The target is a RES domain-containing protein from Xanthomonas, or possibly one domain of it. Its binding site is a surface of strands and adjoining loops, where aromatic side chains lie among polar and charged ones.

Target sequence: MTVIEIFPSAGVGLVKLGMSRAEVHAVMGAPSTSFRKVPTSAYPTDAWHHNGFQVFYGGIEPSVEFIELSANCGFEVLCLGQRVFSTPASRLVEKFLAVTPFDSFDKELGYSYVFPALELALWRPDMEEPQGEYFSTVDIGCVGYFSRKIPAESTGET

Starting minibinder, 86 residues: MAKFIVKELNDSQLELIIEKGDKIYRAIVSMRDFNSILREEGVKISKWEEYEAEGEKDGDRVRLKMEIDGKKVEMELTDLYIEEIN

The two are predicted to dock like this:
């Protein structure tokens, strides 16, 4: 299985946050599919690997602002030395928490963990074993993507 | 009246297939958002398959009625990019 590394707030593998769509296509090739989730999307979302690697564009001259990887993307995904989709969710959260806190006011907490300082979010459809043992997706945003939306007090201690 | 099929597209997304009259439409919906609405109704789907539903399509919004594990659920999804595919 090919290894791909997440660089928080910076990119995933050869895809960098801030790239133009043409630059993404130059490094990734033509997407397998493209789609929009909302009518107001400036560009379609580009997808590869059975939609397991998705690149979202934003801004006036659109550039990559958000990347989502799913567990079925066909890569061994590394972030901060951890195997994102093959490390048990509780252990992965502990490892990331040792680096920086998550948003403790996330209304989907447990299913979702947002780490503002990393511009990164983890999600799973269920918190209970066996279905909740691993995360299903990881989201990577440009600087400010998650952190600008989170009130400062949300990352306080327990 | 429209007929809906809601099915897993990948680990994070659902595909919504909409039959209305002679036309077939498609939208992609966040599994996270859909599951959040279901949880508010006391329903949990941890591993998606395929579900049938009924309801209405109105522009970029849909209203779905479905039954999951004997429980009837009604929801409204708005701001969808709905594409005719036939």
């Amino acid at each position: 299985m090919t290894v791909i590394e997440i660089f928080p707030s910076a990119g995933v593998g050869l895809v960098k946050l801030g790239m133009s769509r043409a630059e993404v296509h130059a490094v990734m090739g033509a997407p397998s599919t493209s789609f929009r989730k909302v009518p107001t999307s400036a560009y379609p979302t580009d997808a590869w690997h059975h939609n397991g690697f998705q690149v979202f564009y934003g801004g006036i001259e659109p550039s990559v602002e958000f990347i989502e990887l799913s567990a079925n993307c066909g890569f061994e995904v590394l972030c901060l030395g951890q195997r994102v989709f093959s490390t048990p969710a509780s252990r992965l959260v502990e490892k990331f928490l040792a680096v920086t806190p998550f948003d403790s006011f996330d209304k989907e907490l447990g299913y979702s963990y947002v780490f503002p300082a990393l511009e990164l979010a983890l999600w799973r459809p269920d918190m209970e074993e066996p279905q909740g043992e691993y995360f299903s997706t990881v989201d990577i945003g440009c600087v400010g993507y998650f952190s600008r939306k989170i009130p400062a007090e949300s990352t306080g201690e327990t | 009246m429209a007929k809906f099929i809601v099915k897993e597209l990948n680990d994070s997304q659902l595909e919504l297939i909409i039959e209305k009259g002679d036309k077939i439409y498609r939208a992609i919906v966040s599994m996270r958002d859909f599951n959040s609405i279901l949880r508010e109704e006391g329903v949990k789907i941890s591993k998606w398959e395929e579900y049938e539903a009924e309801g209405e399509k109105d522009g970029d919004r849909v209203r779905l009625k479905m039954e999951i594990d004997g429980k009837k659920v009604e929801m409204e999804l708005t701001d969808l990019y709905i594409e005719e595919i036939n």

The binder's first helix faces target E108, Y111 and W123, with the following loop beside target D126 and E128. Its early strands lie near target F35, N51 and E68, and a loop near its C-terminus runs along target residues 36 to 39. All structures and effects described here come from computer prediction, not measurement. Each variant is compared with the parent, the best design so far, and replacements are always in the binder.

The first variant combines L9A and L80S, and the modelled interaction gets much weaker. In the parent, L9 only grazes target N51, and L80 grazes target K37 and P39. The variant cannot be placed reliably on the target. Such light contacts explain little, though shortening two leucines may remove hydrophobic support within the binder.

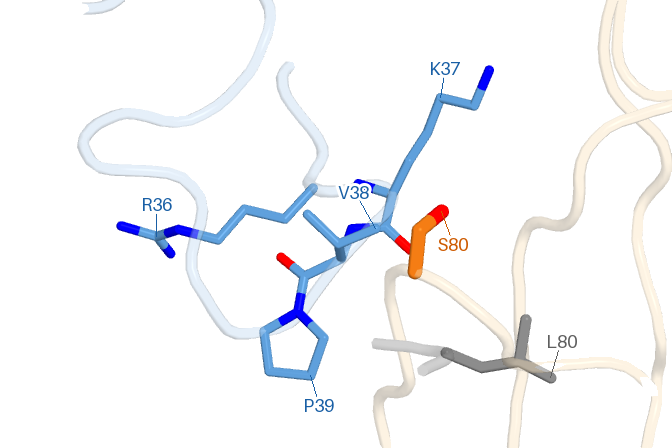
L80S near target R36 to P39, with the variant laid onto the parent's pose, the old side chain in gray, the new in orange and target residues in blue. Here and below, any dashes link polar atoms that lie close in one sampled model; a bond that most other predictions lack is treated as absent in the text.

K44N with Y81L weakens the modelled interaction. Binder K44 forms salt bridges to target D126 and E128, which neutral asparagine cannot keep. Binder Y81 lies against target R36, K37 and V38 and shares a backbone hydrogen bond with K37, whereas leucine retains only the R36 contact. Either loss could be responsible.

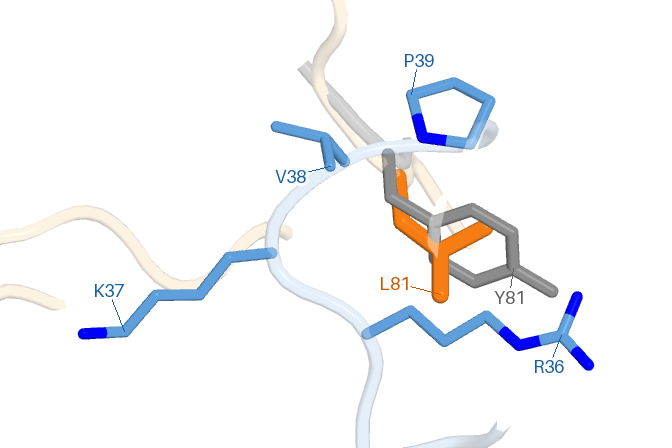
Y81L beside target R36, K37, V38 and P39.

With N35V and Y81N, the modelled interaction is weaker. Valine sits more closely against target W123 and P125 than binder N35 does. N81 hydrogen-bonds to the backbone of target R36, but the backbone bond to K37 disappears. Elsewhere, new hydrogen bonds form while binder Q13 leaves target F35 and binder S46 leaves target D126, so the gains come with a rearranged interface.

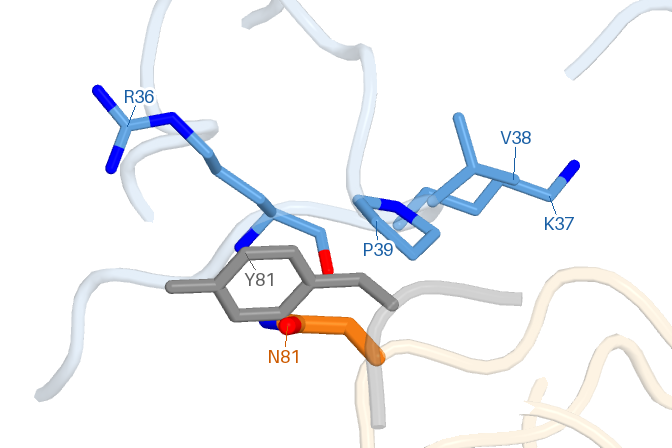
Y81N beside target R36, K37, V38 and P39.

Pairing K44A with S46K makes the modelled interaction weaker. The salt bridges of K44 go, as do the hydrogen bond from S46 to target D126 and its contact with target Q131. Neither new residue keeps a steady contact. Moving the lysine two positions preserves the net charge, but apparently puts it where the acidic patch cannot use it.

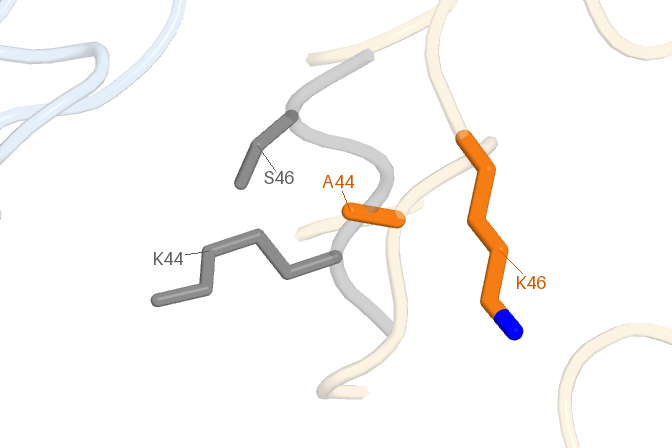
K44A and S46K, with the parent laid onto the new pose and no target residue near enough to draw.

R32K and Y81L together give a weaker modelled interaction. Lysine keeps the arginine's hydrogen bond to target S112 and its contact with W123, but loses the salt bridge to target D106. L81 touches target R36, V38 and P39 without the backbone bond to K37. That bond has now vanished with each replacement of Y81, suggesting that the ring helps position the loop.

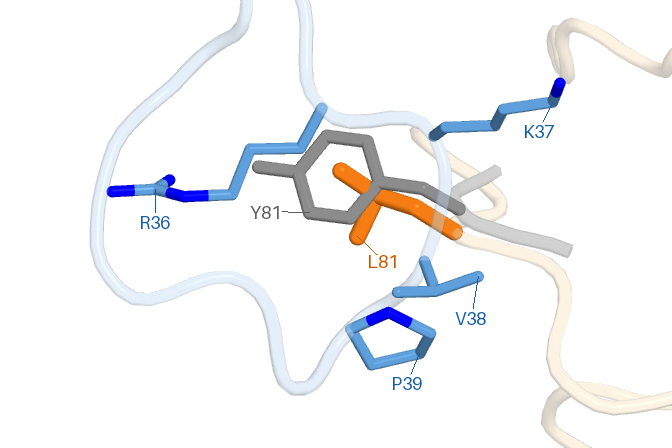
Y81L next to target residues R36 to P39.

For M31W with R39E, the modelled interaction becomes far weaker, and no dependable binding arrangement emerges. In the parent, M31 rests on target W123, while R39 pairs with target E108 and lies against Y111. Glutamate would set like charges together, and tryptophan might crowd W123, but the two effects cannot be separated.

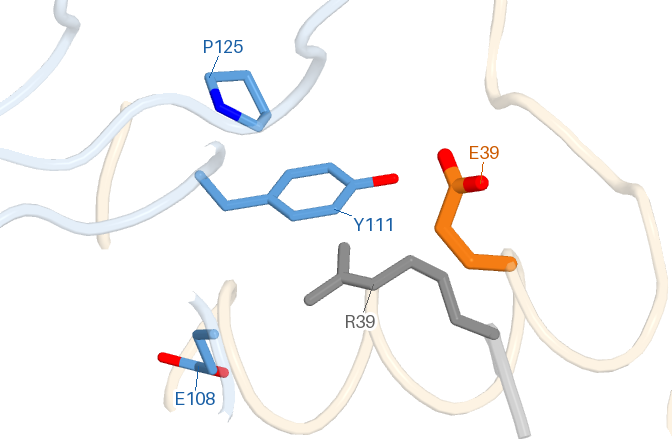
R39E near target E108, Y111 and P125.

Q13T with R32K strengthens the modelled interaction, and this variant becomes the parent. Threonine keeps the hydrogen bond to target Q54 while giving up the glutamine's contact with F35, and binder I28 gains contact with target K37. K32 again holds target S112 and W123 without the D106 salt bridge. A shorter side chain at 13 may let the strands settle better, although neither replacement is tested alone.

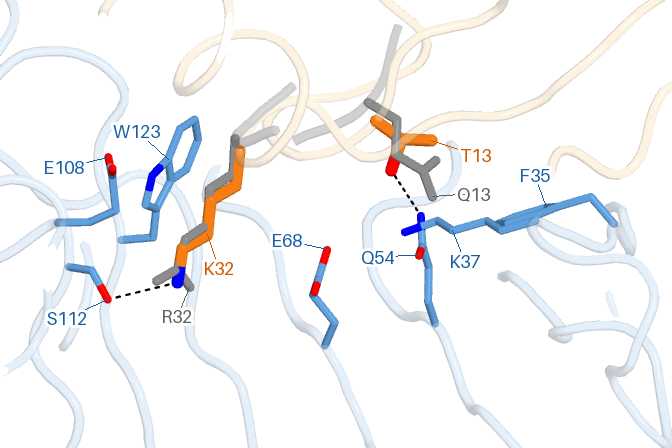
Q13T and R32K among target F35, K37, Q54, E68, E108, S112 and W123.

S12H and R39K leave the modelled interaction much weaker, with the binder's position uncertain. The small S12 hydrogen-bonds to target E68 and touches T137, a space that histidine may overfill. Lysine preserves the charge of binder R39, but lacks the reach and flat guanidinium group that may suit target E108 and Y111.

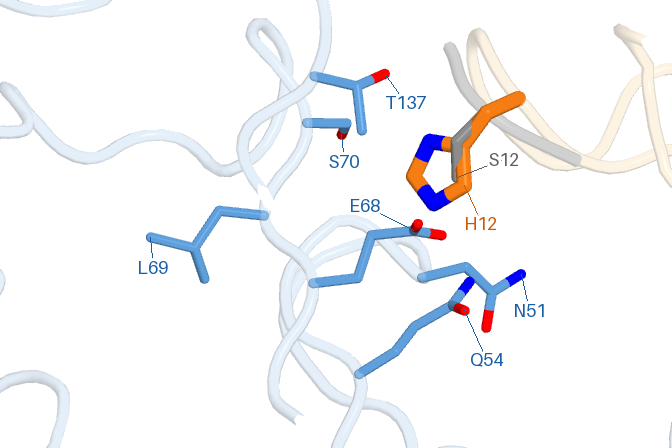
S12H near target N51, Q54, E68, S70 and T137.

When R39E is paired with L80I, the modelled interaction weakens sharply and again has no reliable geometry. Charge reversal opposite target E108 is a plausible cause, shared with the earlier R39E variant. Isoleucine, however, branches close to the backbone and could also disturb the binder loop beside target K37 and P39.

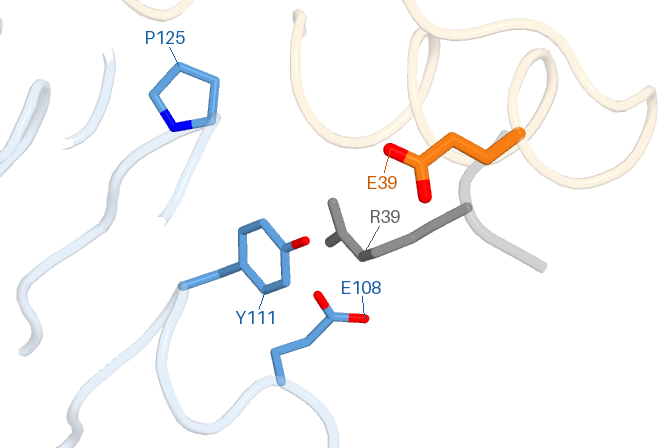
R39E facing target E108, Y111 and P125.

N10L with I28M produces a weaker modelled interaction. Leucine touches target N51 and S70, but cannot make the asparagine's hydrogen bond to the N51 backbone. Methionine keeps the isoleucine's contact with target F35 and loses K37. The lost hydrogen bond may matter, since nonpolar bulk is a poor substitute in this polar region.

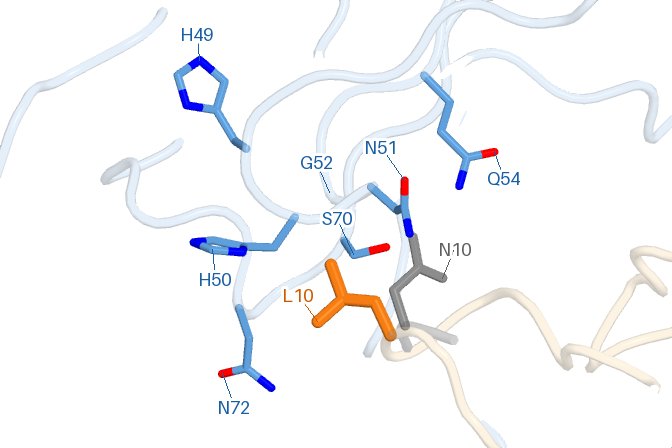
N10L among target H50, N51, G52, Q54, S70 and N72.

L80E alone makes the modelled interaction far weaker. Leucine brushes target K37 and P39; glutamate brushes only P39 and forms no salt bridge with the nearby lysine. The contact change is too small to explain the result. L80 may instead anchor its own loop, a role that would also fit the L80S and L80I variants.

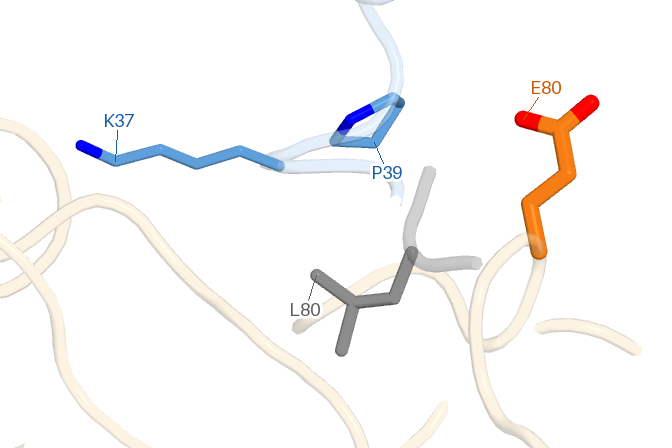
L80E beside target K37 and P39.

K32R with E41K leaves the modelled interaction essentially unchanged, and the parent is retained. Arginine makes the same contacts as lysine, with target S112 and W123, while position 41 has no lasting target contact in either form. Binder D79 gains a contact with target V38. Either basic residue appears acceptable at 32.

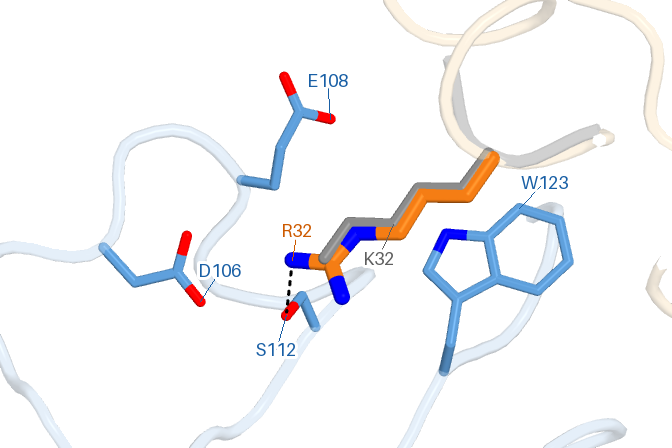
K32R near target D106, E108, S112 and W123.

After I28T, the modelled interaction is about the same, so I28 stays. Threonine still meets target F35 but no longer K37. Binder residues 9, 10 and 12 gain contacts with target F35, S70 and K37 respectively, while binder Y81 loses target V38 and its backbone bond to K37. These changes may offset one another, and that backbone bond is evidently not indispensable.

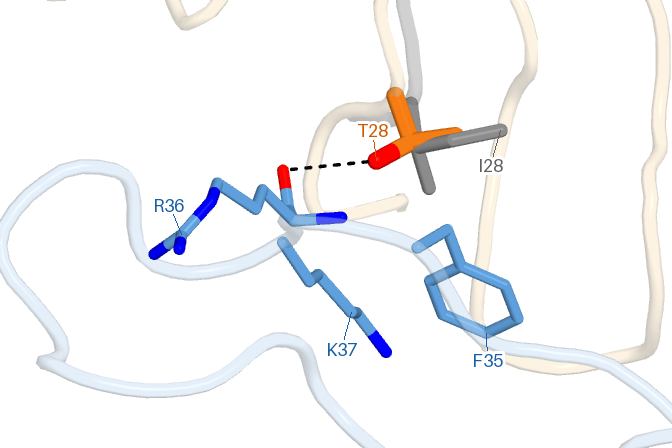
I28T beside target F35, R36 and K37.

S30V makes the modelled interaction much weaker. Serine only skims target K37, whereas valine presses against it, so added contact is no guarantee of improvement. The contacts do not reveal the cause. Valine might crowd the lysine, or remove a hydroxyl that helps start the binder's first helix.

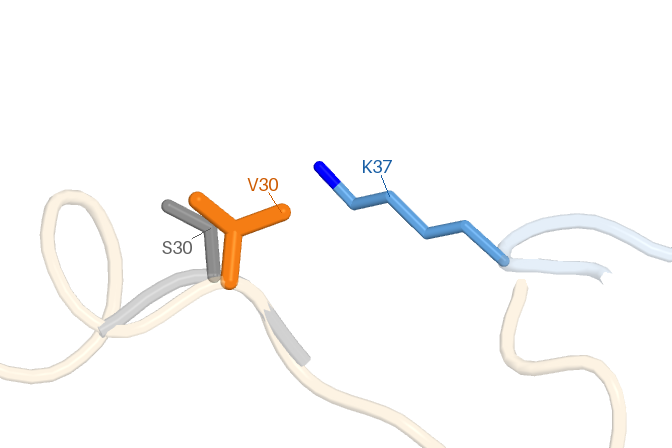
S30V next to target K37.

D79T with Y81E weakens the modelled interaction. Binder position 79 exchanges faint contacts with target K37, V38 and P39 for a faint one with F35. E81 leaves the stretch that tyrosine covers, touching target T33 and hydrogen-bonding to N51 instead, and binder S46 loses its close fit against target D126. The binder seems to shift, and the new contacts do not compensate.

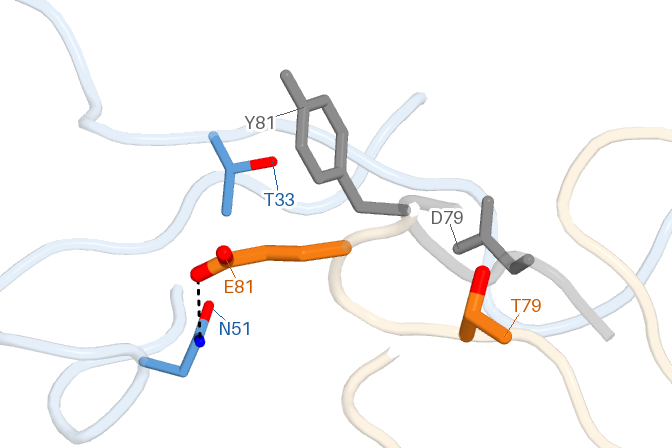
D79T and Y81E with target T33 and N51, the parent laid onto the new pose.

With M31Q and K32M, the modelled interaction gets weaker. Both new side chains still lie against target W123, but methionine cannot make the lysine's hydrogen bond to target S112. The pair also removes a positive charge near acidic target residues and sets a polar amide against the tryptophan. Either may outweigh the contacts that binder D11 and D79 gain.

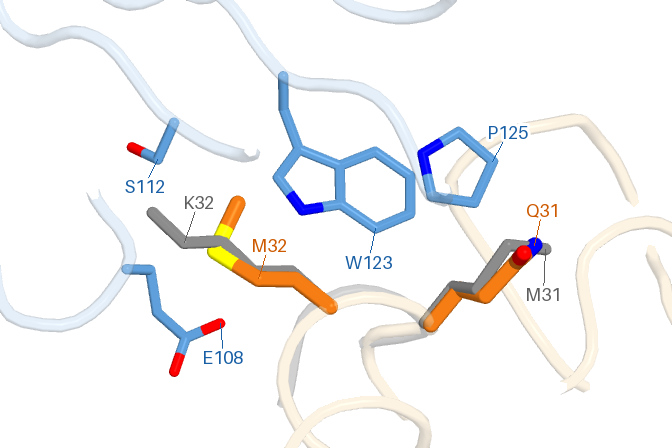
M31Q and K32M near target E108, S112, W123 and P125.

T13N gives a stronger modelled interaction and is carried into the new parent. Threonine's hydrogen bond to target Q54 gives way to bonds with target K37 and E68, which suit an amide that can both accept and donate. Binder S12 switches its hydrogen bond from target E68 to T137, and the backbone of binder D11 bonds to target N72 and S136. This single replacement appears to reorganize the neighbouring polar network.

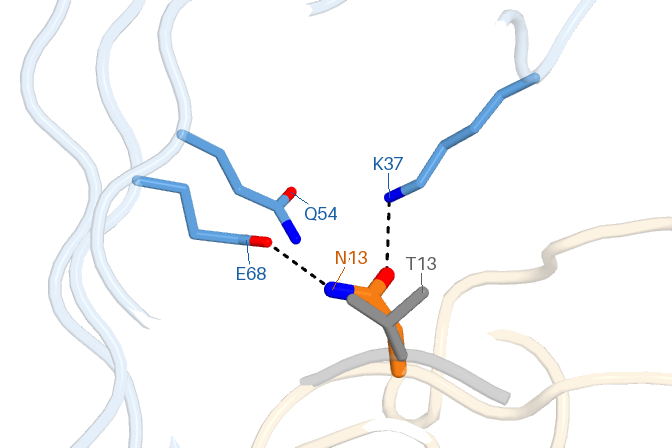
T13N among target K37, Q54 and E68.

With S36Y and T78V, the modelled interaction gets stronger, and both replacements are kept. Serine's hydrogen bond to target E108 is exchanged for a tyrosine lying against that residue. Binder K32 gains a salt bridge to E108 and binder D11 meets target A71, while binder D79 loses target V38. Position 78 has no steady target contact before or after. The tyrosine offers the more direct explanation, but valine could help by stabilizing its binder strand.

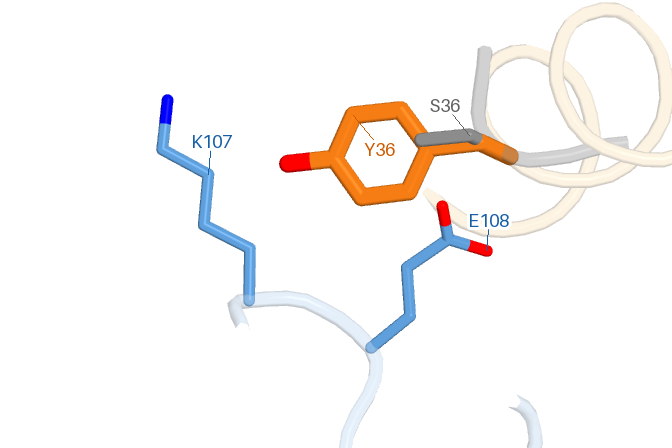
S36Y beside target K107 and E108.

The best design overall carries Q13N, R32K, S36Y and T78V. Its interface is confidently predicted, and its modelled interaction is far stronger than that of the starting design.

Final sequence: MAKFIVKELNDSNLELIIEKGDKIYRAIVSMKDFNYILREEGVKISKWEEYEAEGEKDGDRVRLKMEIDGKKVEMELVDLYIEEIN

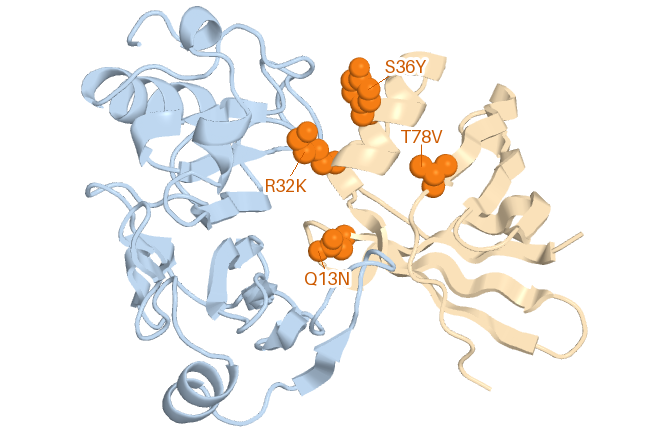
The final complex, with the target in pale blue, the binder in pale orange and side chains that differ from the start as orange spheres.

For this target, the predictions favor a helix that places M31 against target W123 and positive side chains near target E108: lysine or arginine at binder position 32 and arginine at 39, with tyrosine at 36 alongside. In the next loop, they favor K44 and S46 facing the acidic patch of target D126 and E128. Much of this evidence comes from paired replacements, so individual contributions remain uncertain.

On the binder's early strands and their connecting loop, they favor compact polar residues: N10 for the backbone of target N51, S12 for target S70 and T137, and especially N13 between target K37 and E68. Binder position 28 accepts isoleucine or threonine against target F35, and Y81 suits target residues 36 to 38. The predictions argue against negative charge at binder positions 39 and 80, valine in place of S30, and giving up the ring at 81. They also favor keeping L80, which matters more than its slight contact with the target would suggest.